Side-chain changes in a minibinder against a DUF695 protein

The target is a DUF695 domain-containing protein from Pseudomonadota, possibly represented here by a single domain.

Target sequence: MTGKTFNIQIPEAHFTLFDAERDGLPEVIVVNDALLAFPHPELFPWHLRVRLLIEETVQNGMPSPTESKLLFEIGDAIEAAVLYGCTQLGAKNALFLARSTWNEVRELLFQVHDPEIADAALRHLLKSRNWPREWEYRMHEDAQWKEAAYVFALFPLARGNDA

Starting minibinder: RRIILRFYDEDDEDEYYEVEIEVDPEEEDDGKLVELEATLRDFGDDEEDKELPLNLMFRPARASIEELVLELAHLIAEAFGIDNDAIEIEIE

All structures and outcomes below are computed predictions, and none has been tested experimentally.

The first step applies Asn55Val + Met57Leu + Glu71Asp to the starting design, which serves as the reference. Binder strand residues Asn55 and Met57 pair through their backbones with the target strand at Phe15 and Leu17. Glu71, on the binder helix, lies against target Leu17, Val28, Val30 and Phe72 and forms a salt bridge with Arg99. The variant is predicted to bind far more weakly and has no reliable placement on the target. The shorter aspartate may fall short of Arg99, although the strand mutations could also contribute.

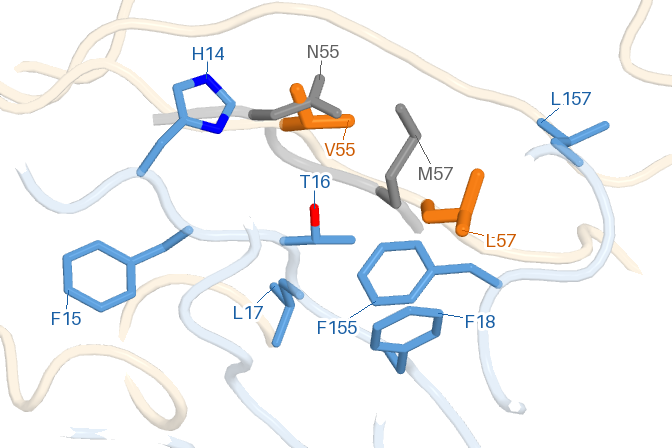
Met57Leu and Asn55Val near target residues His14 to Phe18, with old side chains in gray, new ones in orange and target residues in blue. Each close-up shows one of several predicted models, with close polar atoms joined by dashes; the text follows the consensus of the predictions, so the two can differ.

Next comes Leu33Thr + Leu68Phe + Glu71Tyr. Binder Leu33 has no persistent contact, Leu68 rests on target Leu17 and Asp19, and Glu71 bridges to target Arg99. Predicted binding is about the same, and the reference stands. The binder sits differently, however: Tyr71 hydrogen-bonds to target Asp19, while Thr33 and Phe68 make no lasting contact. This therefore says little about whether the original arrangement tolerates aromatic rings here.

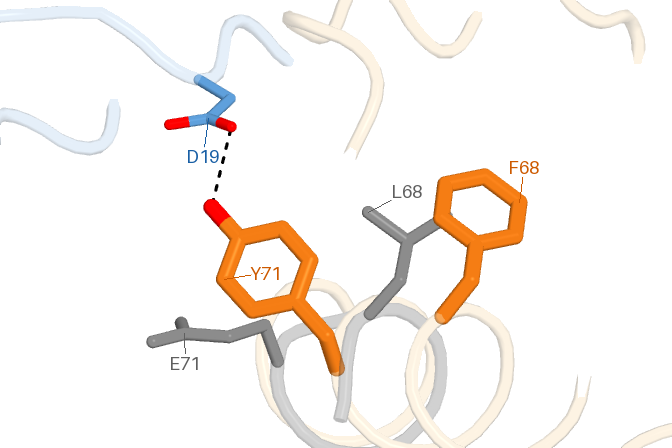
Glu71Tyr and Leu68Phe with target Asp19, the old binder superposed on the new pose.

Phe58Tyr adds a hydroxyl to a binder strand residue that only grazes target Asp19. The mutation is expected to hurt and is dropped. Tyr58 lies more fully against Asp19, but the binder changes position, suggesting that the hydroxyl is hard to accommodate in the original arrangement.

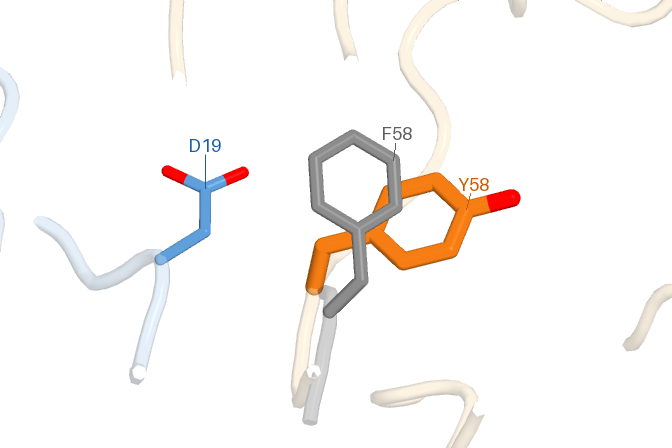
Phe58Tyr beside target Asp19.

Glu78Lys + Ala79Arg alters the binder helix, where Glu78 sits near the like-charged target Glu79 and Ala79 has no regular partner. The pair is predicted to strengthen binding and becomes the reference. Lys78 forms salt bridges with target Asp76 and Glu79, while Arg79 just brushes target Glu12. Turning repulsion into attraction at position 78 is the likeliest explanation, though neither mutation is tried alone.

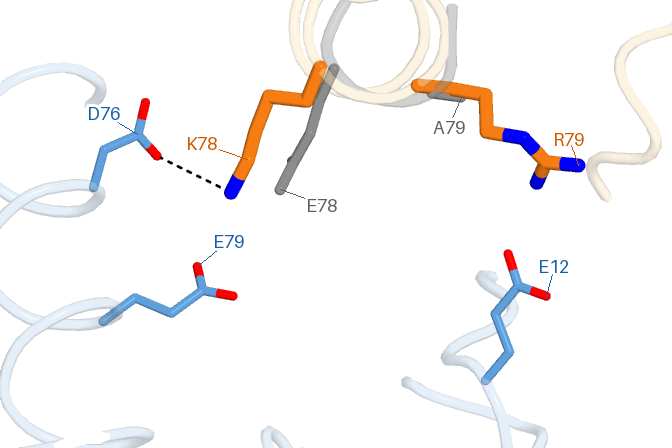
Glu78Lys and Ala79Arg with target Glu12, Asp76 and Glu79.

In Pro53His + Asn55Tyr + Leu72Tyr, the outgoing proline lightly touches target His14, the asparagine lies on His14 and Thr16 while pairing with the target strand, and the leucine meets target Leu17. This variant is predicted to bind more weakly and is set aside. His53 gains a backbone hydrogen bond with target His14, and both tyrosines keep their predecessors' partners, so the contacts do not explain the decline.

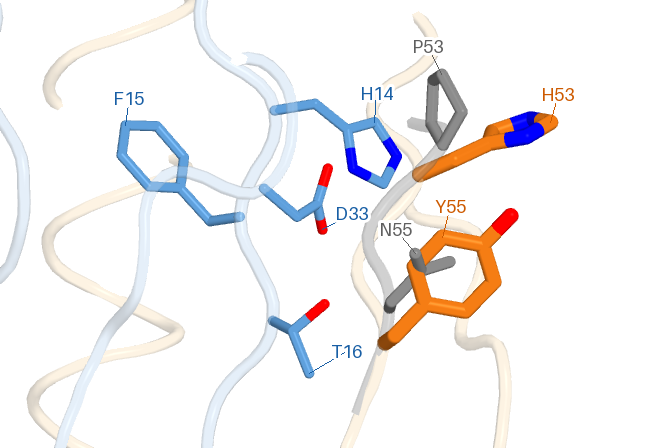
Asn55Tyr and Pro53His near target His14, Phe15 and Thr16.

Leu56Val shortens a binder strand side chain that rests on target Leu17. Predicted binding hardly changes, and leucine stays. Valine reaches the same partner, so a smaller aliphatic group appears sufficient.

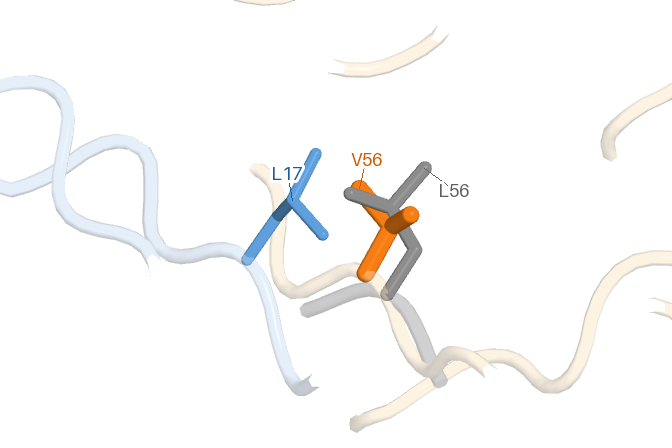
Leu56Val against target Leu17.

The following step is Arg59Lys + His74Ile. Binder Arg59 lies against target Asp19, and His74 rests on target Phe72 while hydrogen-bonding to Asp76. Together the mutations are expected to hurt considerably, and neither is kept. Lys59 and Ile74 preserve the packing, but the hydrogen bond is gone, and binder Lys78 leaves target Glu79 and approaches the positive Arg99. Disruption of this polar network may account for the loss.

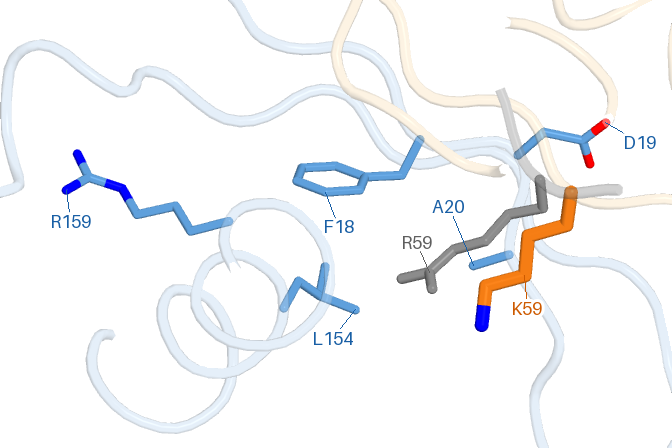
Arg59Lys near target Phe18, Asp19 and Ala20.

Leu54Met + Ser64Val + Glu67Gln spans the binder's strand and helix. Leu54 contacts target Phe15, and Ser64 skims target Pro26, Val28 and Met62. Glu67 lies among target Val28, Met62, Pro63 and Thr101, with a hydrogen bond to Ser68 and a salt bridge to Arg106. The combination is predicted to bind more tightly and is adopted. Met54 keeps Phe15, and Val64 settles onto Pro26 and Val28. Gln67 retains Met62 and bonds to the Pro63 backbone, while binder Glu71 takes over Arg106. Valine plausibly suits its nonpolar surroundings better than serine, but its share cannot be separated.

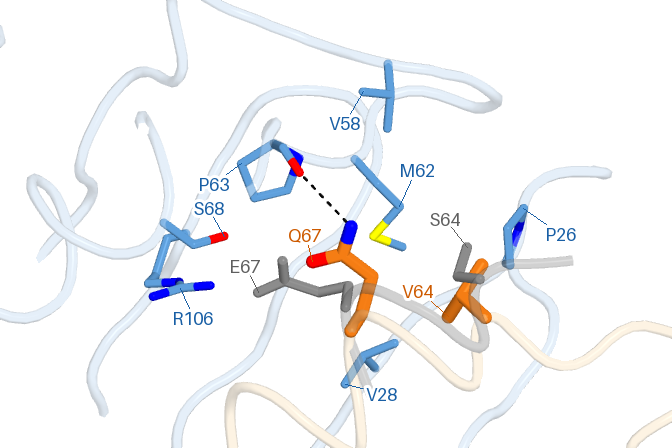
Glu67Gln and Ser64Val among target Pro26, Val28, Met62, Pro63, Ser68 and Arg106.

Gln67Arg + Leu68Glu replaces the glutamine beside target Met62 and Pro63 and a leucine that now covers target Leu17, Phe18 and Val28. Predicted binding weakens sharply, no dependable complex emerges, and the reference is unchanged. Glu68 would put a charge on a hydrophobic surface, and Arg67 could be repelled by target Arg106. Either might be responsible.

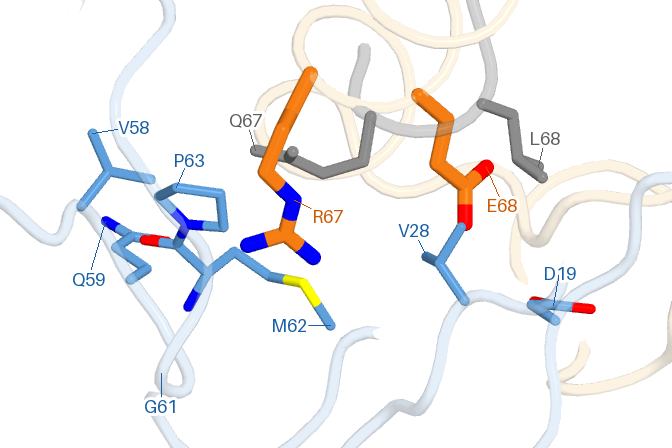
Leu68Glu and Gln67Arg near target Asp19, Val28, Met62 and Pro63, the variant superposed on the earlier pose.

Met54Ile + Leu70Met exchanges the binder's hydrophobic partners for target Phe15 and Pro65, respectively. The pair is expected to make little difference and is not retained. Ile54 only loosely touches target His14, Phe15 and Leu17, while Met70 moves to target Lys69 and Phe72. Both positions may be tolerant, or a loss at one may offset a gain at the other.

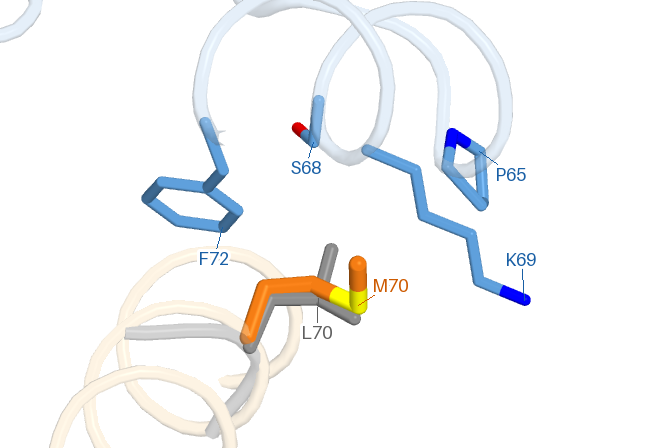
Leu70Met with target Pro65, Ser68, Lys69 and Phe72.

For Leu33Ser + Leu75Tyr, the starting points are binder Leu33, now lying on target Pro156 and Leu157, and Leu75, which meets target Phe15, Leu17 and Val30. The variant is predicted to bind much more weakly and is discarded. Ser33 has no stable contact, Tyr75 keeps only Phe15, and binder Leu72 also loses target Leu17. Tyrosine may be too bulky and polar for this patch, with the lost packing at position 33 possibly adding to the cost.

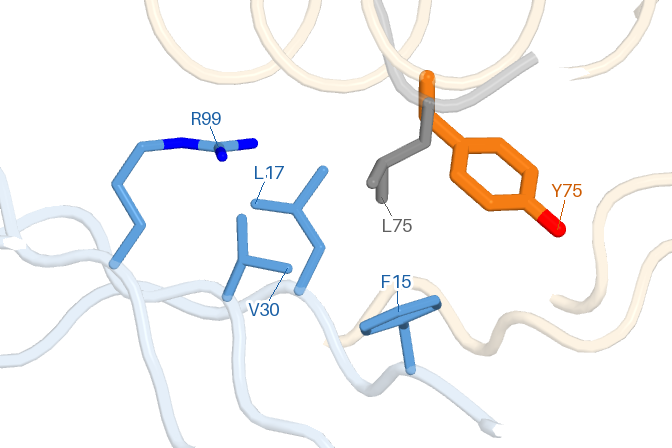
Leu75Tyr near target Phe15, Leu17, Val30 and Arg99.

Gly31Tyr places a side chain on a binder loop that has no consistent target contact at this position. It is expected to help and joins the reference. Tyr31 lies against target Asp19 and Pro156 and hydrogen-bonds to the Asp19 backbone. Binder Arg59 gains a salt bridge with Asp19, although Leu33 gives up target Pro156. The gain belongs to this single mutation, probably because the ring fills unused space and its hydroxyl finds a partner.

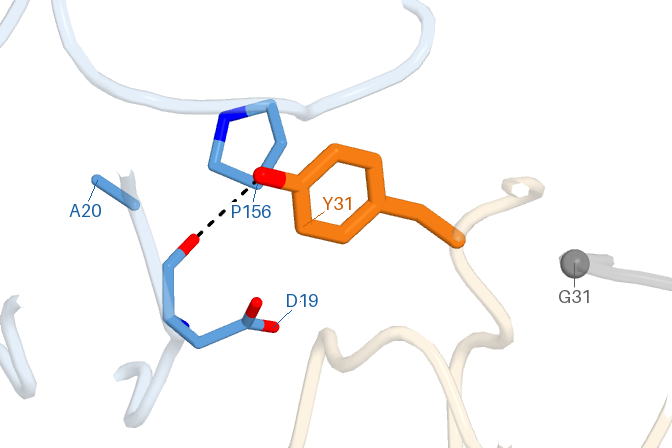
Gly31Tyr with target Asp19, Ala20 and Pro156, the old binder superposed on the new pose.

Met54Ala + Met57Trp + Leu72His changes the binder residues resting on target Phe15, on Thr16, Pro156 and Leu157, and on Leu17, respectively. It is predicted to weaken binding greatly and goes no further. Most contacts persist, but Trp57 trades target Leu157 for Phe18, and binder Pro53 leaves target His14. Alanine may cover Phe15 poorly, and histidine is a polar neighbour for Leu17, but the contacts do not clearly explain so large an effect.

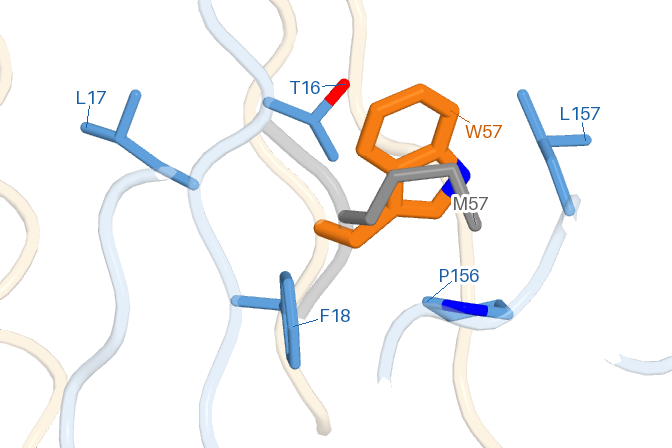
Met57Trp among target Thr16, Leu17, Phe18, Pro156 and Leu157.

Pro53Asp + Glu71Arg + His74Glu introduces charged residues. Binder Pro53 rests on target His14 and pairs with the Phe15 backbone, Glu71 bridges to target Arg99 and Arg106, and His74 bonds to target Asp76. These mutations are expected to hurt severely and are abandoned. No trustworthy pose is obtained. Repulsion is a reasonable inference, since Arg71 would face arginines and Glu74 an aspartate.

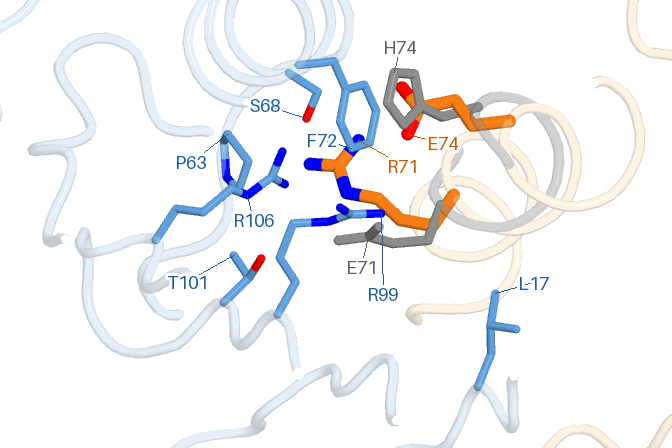
Glu71Arg and His74Glu near target Phe72, Arg99 and Arg106, the variant superposed on the earlier pose.

Asn55Ile + Met57Val + Gln67Glu revisits earlier positions. Binder Asn55 and Met57 pair with the target strand, Met57 also touching Thr16, Pro156 and Leu157, while Gln67 lies on target Val28, Met62 and Pro63 and bonds to Ser68. Tighter binding is predicted, and this becomes the reference. Ile55 adds packing on target His14. Val57 contacts target Thr16, Phe18, Leu157 and Ala158 and extends the backbone pairing to Asp19, and the restored Glu67 reclaims target Arg106 from Glu71. Beta-branched residues favor strand geometry, which may contribute. Their acceptance here also points tentatively to Glu71Asp, rather than Asn55Val, as a problem in the first step.

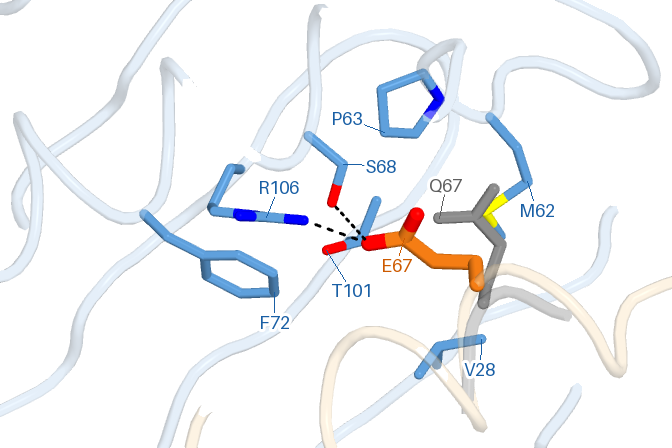
Gln67Glu with target Val28, Met62, Pro63, Ser68 and Arg106.

Met54Arg + His74Val replaces the methionine on target Phe15 and the histidine beside target Phe72 and Asp76. The variant is predicted to bind far more weakly and is not adopted. The binder shifts, with Arg54 bonding to target Thr16 and the Leu17 backbone and forming a salt bridge with target Asp33. Binder Pro53 loses its strand pairing, Tyr31 its hydrogen bond, and Val74 cannot bond to Asp76. Arginine may pull the strand out of register to reach polar partners. Every replacement of His74 accompanies a large predicted loss, though always alongside other mutations.

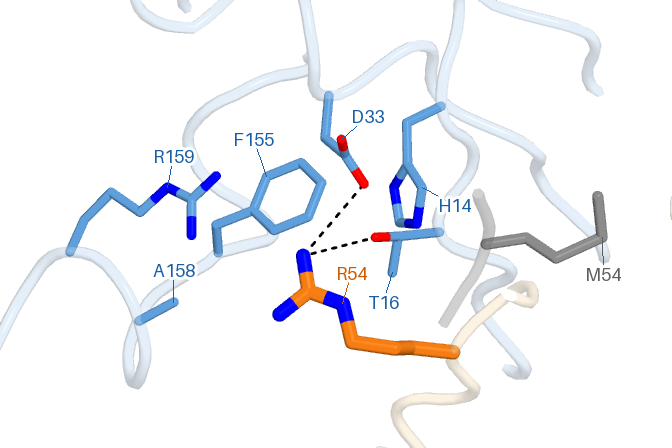
Met54Arg near target His14, Thr16 and Asp33, the old binder superposed on the new pose.

The best design overall carries Gly31Tyr + Leu54Met + Asn55Ile + Met57Val + Ser64Val + Glu78Lys + Ala79Arg. It is predicted to bind much more tightly than the starting design, with a confidently modelled interface.

Final minibinder: RRIILRFYDEDDEDEYYEVEIEVDPEEEDDYKLVELEATLRDFGDDEEDKELPMILVFRPARAVIEELVLELAHLIAKRFGIDNDAIEIEIE

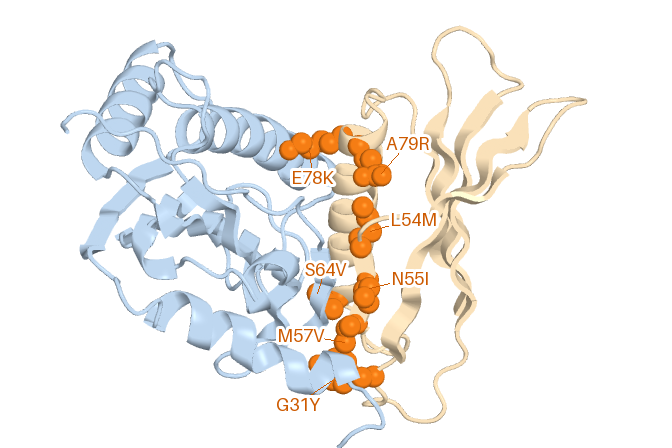
The final complex, with the target in pale blue, the binder in pale orange and side chains that differ from the start as orange spheres.

Against this target, the predictions favor a binder strand, positions 53 to 57, paired with the target backbone from Phe15 to Asp19, with Ile55 and Val57 in the best version. They favor moderately sized aliphatic side chains at binder positions 54, 56, 64, 68, 72 and 75, covering target Phe15, Leu17, Pro26 and Val28. Around this core, they favor binder Glu67 and Glu71 facing target Arg106 and Arg99, although glutamine is tolerated at 67, and His74 and Lys78 facing the acidic target Asp76 and Glu79. Binder Tyr31, the only gain traced to one mutation, joins Arg59 at target Asp19. The predictions argue against tyrosine at binder position 58 and, from combined mutations only, against charges at 54 or 68, polar rings at 72 or 75, shortening or reversing the charge of Glu71, and removing His74.